The target is an HTH HARE-type domain-containing protein from Pseudonocardiaceae, possibly just one domain of it, and the binder is a 124-residue nanobody.

Target: MAETLTAQEVAQWMANQVSEHGELYQEDALHLIEKNFGEEFTEQKDNGSWGIASAVLKAFTSLTTETVVWVKGERYWRPREDGDAPGRSQDA

Starting nanobody: QVQLVESGGGLVQPGGSLRLSCAASGFTSNDFVLGWFRQDPGKEREFVAALNWYFGSTAYADSVKGRFTISRDNAKNTLYLQMNNPKPEDTAVYYCARLDRLKISEKAEEYDYWGQGTQVTVSS

Folding the sequences together gives this model.
């Protein structure tokens, strides 16, 4: 009987990467997700490039609503800081 | 360097118990699976049980479910297989194996590192 991984578990791993390393670049996360969890947690986006599966990103955002921000221009996640603007996205 | 060293094998009577250990070394993260496989001479390695070191989740082969328990001691970097109520068909060489992924696999060929094995013999 094989283990069945979920988008929620992959999202929890992403959250841990941010807390342990202080940053998580989207490009690095995609590579590590494919390597560690498999292609099922990646997907081809509308522009033809590969990205993290939408179910994983949705779970990650829900899990980290108050604790992690997205730095839009640099395309990475980091822990929320006291001076951050409200909401998920921060300008570089 | 990753090293896996099994111990605890031996002779056990049906209905008894035996605990196998796998001392693991040479890793810098918890991003792996450790598992147990077993093999009779001339046969392929058969999946027994595995533990996702990151999430702590486990998987068991149907043939051992309810009788064998996989566990770990994080402080000692050691994986255990508690074999309760062993049967003669559990007789085999038991191998500890490591997969550098965070998804358990029952396929022996996907595992990256192997110990040398420990013999378990269940008397008939």
């Amino acid at each position: 009987m094989a283990e069945t991984l979920t988008a929620q578990e992959v999202a929890q791993w992403m959250a841990n990467q941010v807390s342990e390393h202080g940053e998580l670049y989207q490009e690095d996360a995609l590579h590590l997700i494919e390597k560690n969890f498999g292609e099922e947690f990646t997907e081809q986006k509308d522009n033809g490039s590969w990205g993290i599966a939408s179910a994983v990103l949705k779970a990650f955002t829900s899990l980290t609503t108050e604790t992690v921000v997205w730095v839009k221009g640099e395309r990475y996640w980091r822990p929320r800081e006291d001076g951050d603007a409200p909401g998920r996205s921060q300008d570089a | 360097q990753v090293q896996l060293v099994e111990s605890g094998g031996g002779l056990v009577q049906p209905g008894g118990s035996l605990r196998l250990s796998c001392a693991a070394s040479g890793f810098t993260s918890n991003d792996f699976v450790l598992g147990w496989f077993r093999q009779d001479p001339g046969k392929e390695r058969e999946f027994v049980a595995a533990l996702n070191w990151y999430f702590g989740s486990t998987a068991y082969a149907d043939s051992v479910k309810g009788r064998f328990t996989i566990s770990r001691d994080n402080a000692k970097n050691t994986l255990y297989l508690q074999m309760n109520n062993p049967k003669p068909e559990d007789t085999a060489v038991y191998y500890c194996a490591r997969l550098d992924r965070l998804k358990i696999s029952e396929k022996a060929e996907e595992y990256d590192y192997w110990g040398q094995g420990t013999q378990v013999t269940v008397s008939s």

Both chains are numbered sequentially, with no antibody numbering scheme. The site combines the target's helical residues Glu9, Trp13, Asn16, Asn36 and Phe37 with its loop residues Glu3, Leu5 and Glu40. The starting nanobody, our first lead, covers it mainly through CDR2 and CDR3 and also reaches the target's N-terminus. All structures and binding changes here come from computational predictions of each mutant's interface, not from measurements.

## Mutant 1: L102N

Leu102 in CDR3 rests against target Asn36 and Phe37, and shares a main-chain hydrogen bond with Asn36. The nanobody bearing L102N is predicted to engage the target less tightly than the current lead does. It has no reliable bound arrangement, but I suspect that a polar amide is a poor partner for the Phe37 ring.

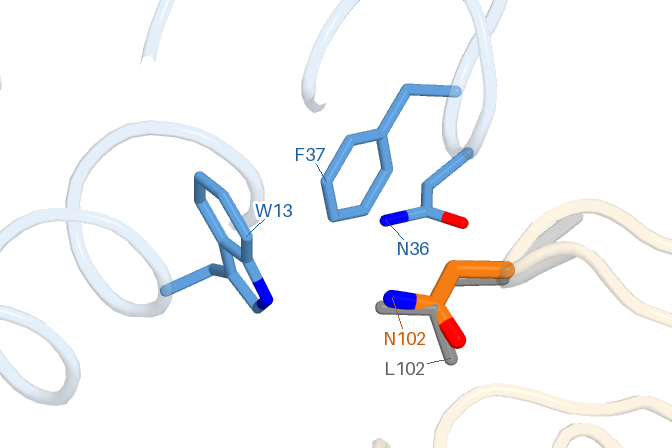
L102N beside target Trp13, Asn36 and Phe37, with the old side chain gray, the new one orange and target residues blue. Here and below, any dashes link polar atoms that lie close in one sampled model; only those that persist from model to model count as bonds in the text.

## Mutant 2: S57M and L102W

Leu102 now becomes tryptophan, while CDR2's Ser57, which hydrogen-bonds to target Glu3, becomes methionine. Together these substitutions are predicted to be detrimental to binding. The complex is too uncertain to read contacts from. The indole may be too bulky for position 102, but I can't separate its effect from the methionine's.

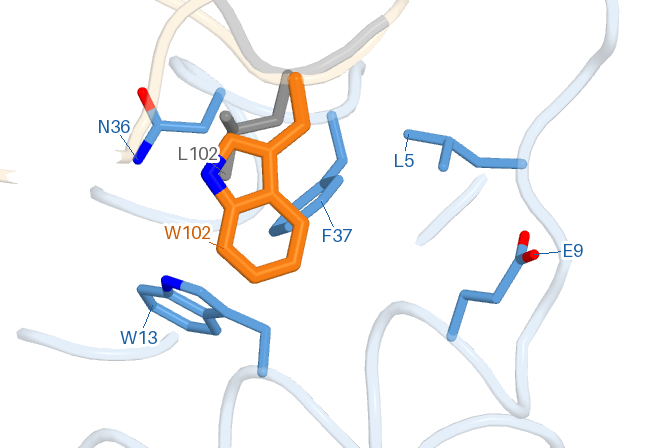
L102W with target Leu5, Glu9, Trp13, Asn36 and Phe37.

## Mutant 3: S57F

S57F exchanges the hydroxyl that bonds to target Glu3 for an aromatic ring. If I had to sum up the prediction, it'd be far better, and this becomes the current lead.

Phe57 lies against target Glu3, Leu5 and Glu9. Elsewhere in the nanobody, Asp31 gains hydrogen bonds to target Trp13 and Asn36, and the Thr58 backbone gains one to Glu3. Binder Asn52 and Ile104 lose their bonds to Glu3, and Lys103 leaves Leu5. Burying that leucine and the glutamates' aliphatic stems probably outweighs the loss of exposed hydrogen bonds, for which water competes.

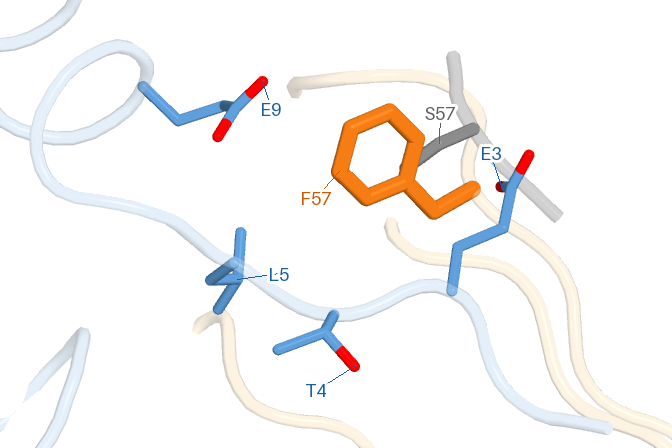
S57F with target Glu3, Thr4, Leu5 and Glu9.

## Mutant 4: F55M and R101H

Phe55 in CDR2 sits on target Leu5, Glu9 and Phe37, while Arg101 in CDR3 leans on target Asn36. F55M with R101H makes modelled binding far worse. No dependable placement emerges. A flexible methionine may be a poor stand-in for the flat ring, though the shorter, mostly neutral histidine could equally be responsible.

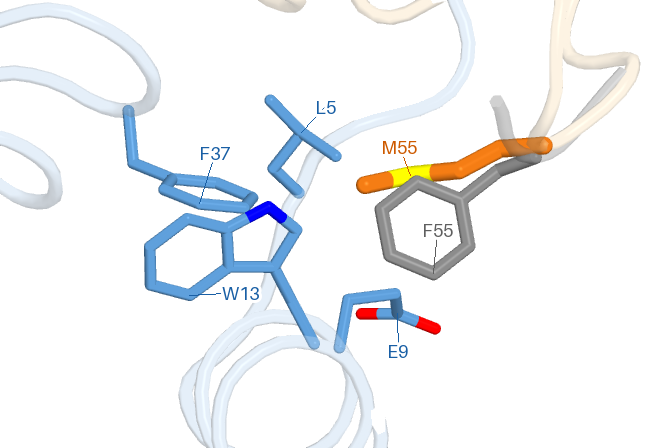
F55M, laid onto the earlier design's pose, with target Leu5, Glu9, Trp13 and Phe37.

## Mutant 5: F57D

The nanobody's Phe57 covers target Glu3, Leu5 and Glu9. Swapping in F57D is expected to leave a weaker binder. Asp57 brings its negative charge close to Glu9, and binder Thr58 loses its backbone bond to Glu3. Repulsion probably compounds the loss of the ring's packing.

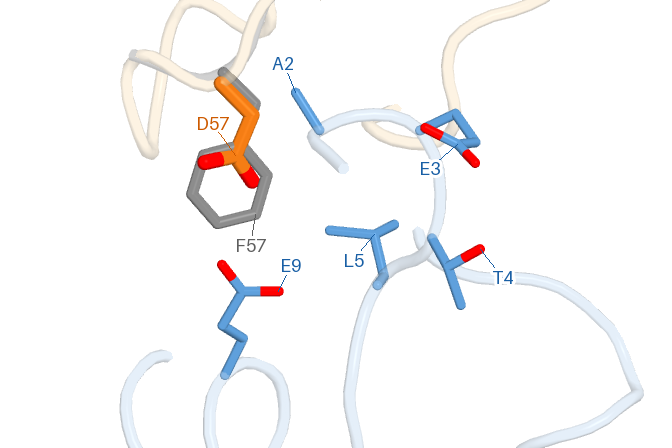
F57D with target Ala2, Glu3, Thr4, Leu5 and Glu9.

## Mutant 6: D100E

Asp100 in CDR3 hydrogen-bonds through its backbone to target Lys35. The D100E mutant, set against the current lead, is a stronger predicted binder and takes its place. Glu100 makes the same bond, and binder Ala59 slips off target Ala2, so the contacts don't explain the gain.

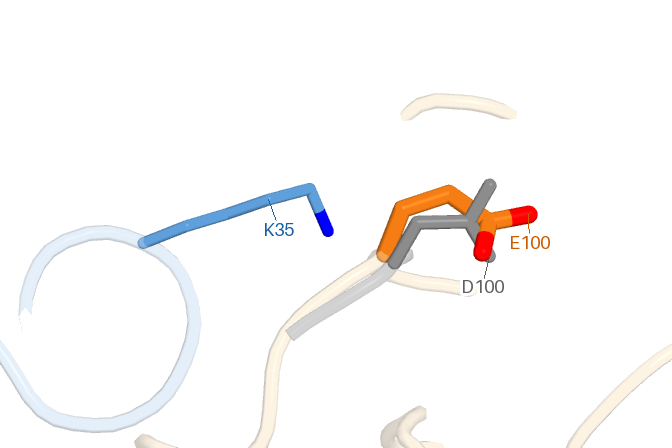
D100E with target Lys35.

## Mutant 7: Y54L and R101D

Tyr54 in CDR2 lies against target Trp13 and hydrogen-bonds to Asn16, while binder Arg101 contacts target Asn36. The nanobody bearing Y54L and R101D is predicted to engage the target far less tightly than the current lead does. Its position on the target is uncertain. Leucine lacks both ring and hydroxyl, and aspartate reverses a charge facing a rather acidic site, so either could be costly.

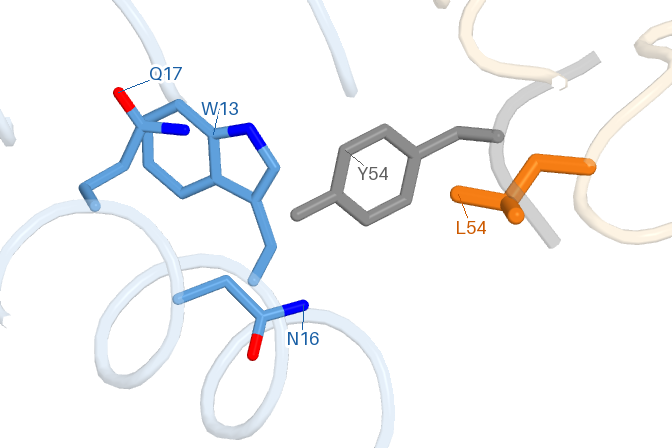
Y54L with target Trp13, Asn16 and Gln17.

## Mutant 8: F55Y

F55Y adds a hydroxyl to the CDR2 ring that touches target Leu5, Glu9 and Phe37. It is predicted to be detrimental to binding. Tyr55 keeps all those partners and even adds a hydrogen bond to the Glu9 backbone. Perhaps stripping water from the hydroxyl costs more than that bond repays.

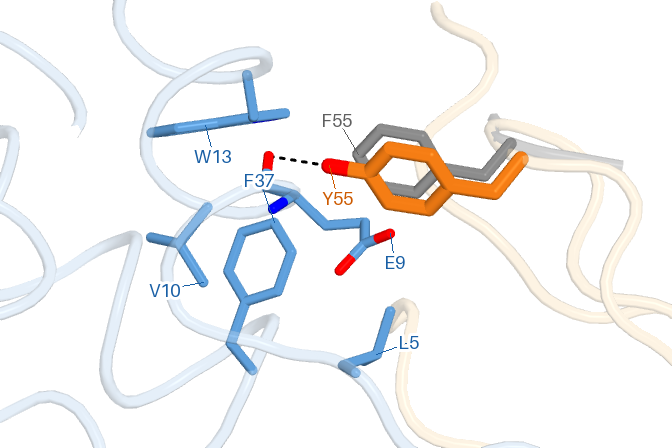
F55Y with target Leu5, Glu9, Val10, Trp13 and Phe37.

## Mutant 9: A59T

Ala59 in CDR2 has no persistent target contact in the current lead. In a word, the prediction for A59T is neutral, and the lead stands. Thr59 only grazes target Ala2, presumably too lightly to matter.

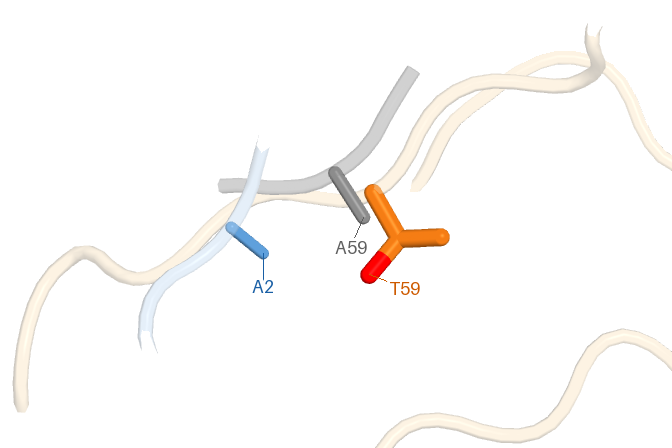
A59T with target Ala2.

## Mutant 10: N30D and L102I

Asn30 in CDR1 has no regular partner on the target, whereas Leu102 in CDR3 meets target Asn36 and Phe37. N30D with L102I makes computed binding better, and both pass into the current lead.

Ile102 keeps the leucine's contacts, including the main-chain bond, and also reaches target Leu5, as binder Lys103 now does again. Asp30 stays out of contact. I suspect the β-branched isoleucine fits this hydrophobic patch better, although neither substitution is tested alone.

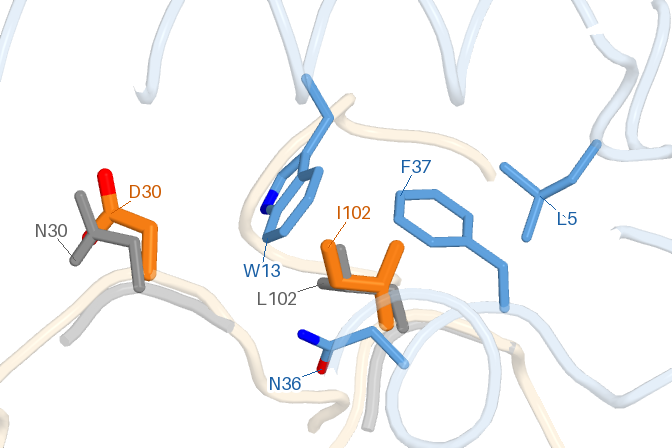
L102I and N30D, with target Leu5, Trp13, Asn36 and Phe37.

## Mutant 11: V33T and A59T

Neither Val33 in CDR1 nor Ala59 in CDR2 consistently touches the target. Swapping in V33T and A59T is expected to leave an about equally good binder, so neither is kept. Both threonines remain unengaged, which is probably why.

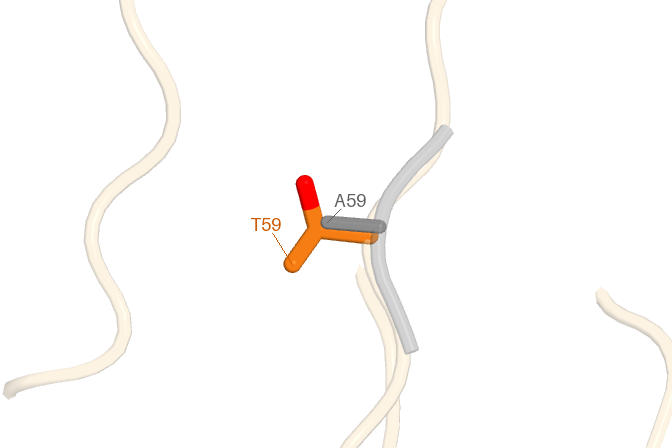
A59T, with no target residue near enough to draw.

## Mutant 12: A59T

Binder Ala59, still without a stable partner, becomes threonine on its own, now in the background containing Asp30 and Ile102. Set against the current lead, this mutant is an essentially equivalent predicted binder and is not adopted. Thr59 finds no lasting contact either.

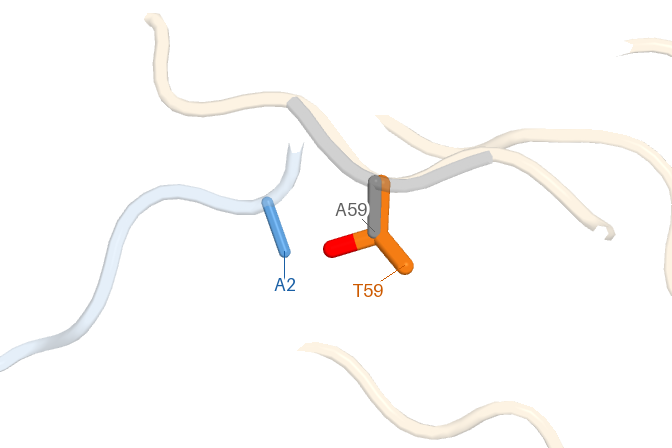
A59T with target Ala2.

## Mutant 13: D31A and G56S

Asp31 in CDR1 rests against target Asn36, while Gly56 in CDR2 makes no sustained contact. The nanobody bearing D31A and G56S is predicted to engage the target far less tightly than the current lead does. There is no trustworthy complex to inspect. Trimming Asp31 may remove support at Asn36, or the loop between binder Phe55 and Phe57 may need glycine's backbone freedom.

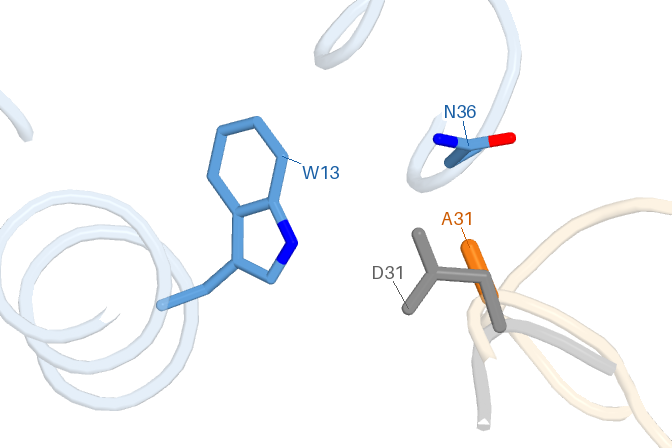
D31A with target Trp13 and Asn36.

## Mutant 14: F32L

Phe32 in CDR1 has no consistent contact with the target. F32L is predicted to be neutral for binding, and the lead is unchanged. Leu32 is likewise uninvolved, suggesting that the interface doesn't depend on this ring.

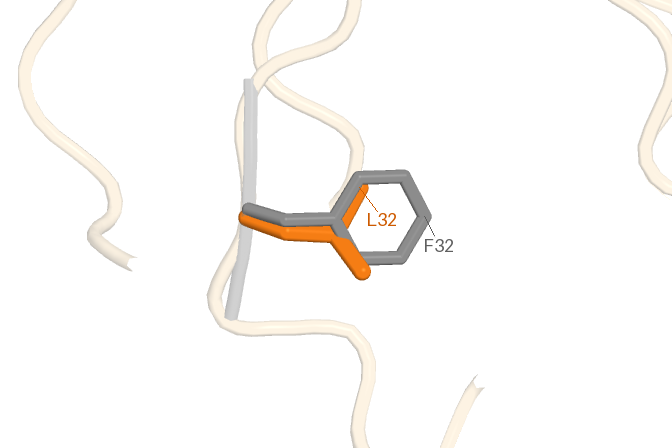
F32L, with no target residue near enough to draw.

## Mutant 15: F57S

F57S restores the nanobody's original serine in place of the ring covering target Glu3, Leu5 and Glu9. My one-word summary of the prediction is worse. Binder Ser57, Asn52 and Ile104 recover their hydrogen bonds to Glu3, but Thr58 loses its own, and both Phe55 and Ile102 come away from target Leu5. The Phe57 ring thus seems to help seat the other hydrophobic side chains around that leucine.

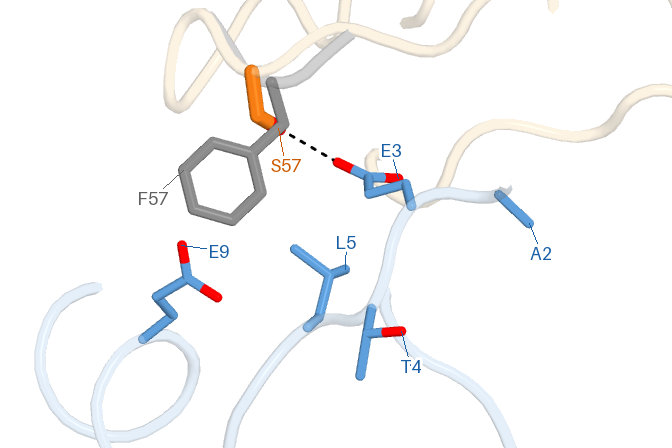
F57S with target Ala2, Glu3, Thr4, Leu5 and Glu9.

## Mutant 16: A59T and E100D

Binder Ala59 has no firm contact, and Glu100 bonds through its backbone to target Lys35. Swapping in A59T and E100D is expected to leave a comparable binder, so the lead stays. Asp100 keeps the bond and Thr59 adds none. Since A59T alone is neutral, glutamate's earlier advantage may depend on the surrounding sequence.

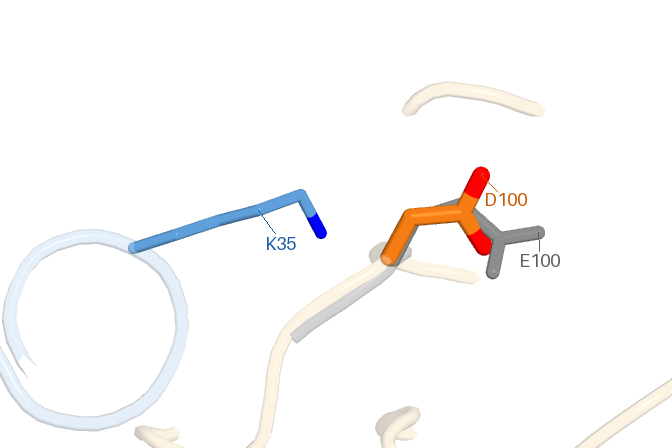
E100D with target Lys35.

## Mutant 17: V33T

Val33, which has no settled target contact, becomes the similarly shaped but polar threonine in CDR1. Set against the current lead, V33T is an equivalent predicted binder and is not retained. Thr33 also stays clear of the target, which likely explains the indifference.

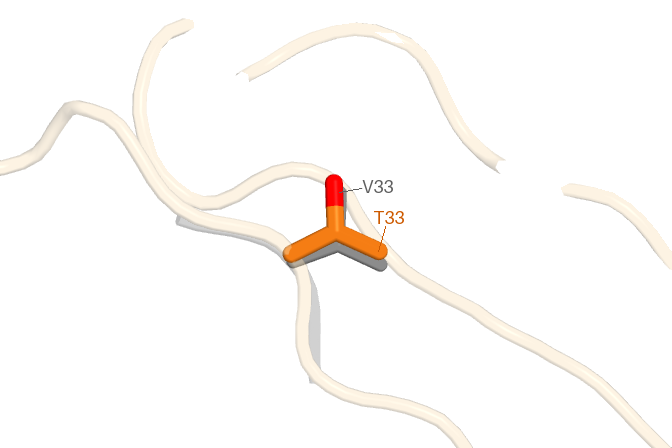
V33T, with no target residue near enough to draw.

## The overall lead and what the target wants

The best design is mutant 10, which carries N30D, S57F, D100E and L102I. It is predicted to bind far better than the starting nanobody, through a confidently modelled interface.

Final nanobody: QVQLVESGGGLVQPGGSLRLSCAASGFTSDDFVLGWFRQDPGKEREFVAALNWYFGFTAYADSVKGRFTISRDNAKNTLYLQMNNPKPEDTAVYYCARLERIKISEKAEEYDYWGQGTQVTVSS

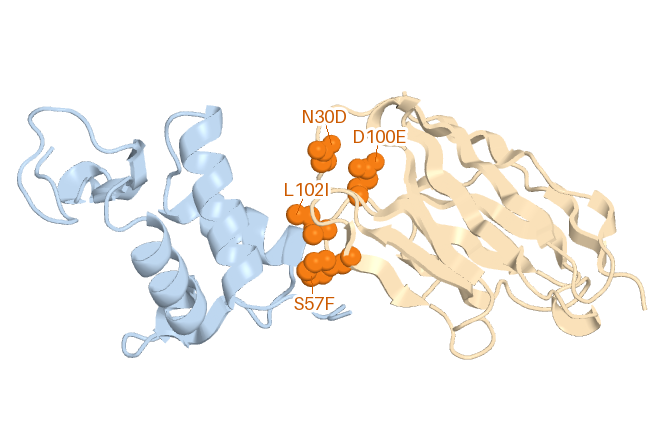
The whole final complex, with the target pale blue, the nanobody pale orange and the side chains that differ from the start as orange spheres.

The predictions favor hydrophobic cover over the target's Leu5 and Phe37. The clearest preferences are for phenylalanine at binder positions 57 and 55. Position 102 suits a medium-sized aliphatic residue, probably isoleucine best, though its gain comes paired with N30D.

Around that core, the favored design keeps binder Tyr54 against target Trp13 and Asn16, binder Asp31 and Arg101 against target Asn36, and a salt bridge from binder Lys103 to target Glu40. The CDR3 backbone bonds to target Lys35 and Asn36, and either acidic residue serves at position 100 in the final background.

The predictions argue against serine or aspartate at binder position 57, tyrosine at 55 and asparagine at 102. They also disfavor S57M with L102W and, strongly, the pairs F55M with R101H, Y54L with R101D, and D31A with G56S, without showing which member is responsible. The modest changes tried at 32, 33 and 59 make little difference. At this site, an added hydrogen bond is a poorer guide to predicted binding than well-fitted nonpolar packing.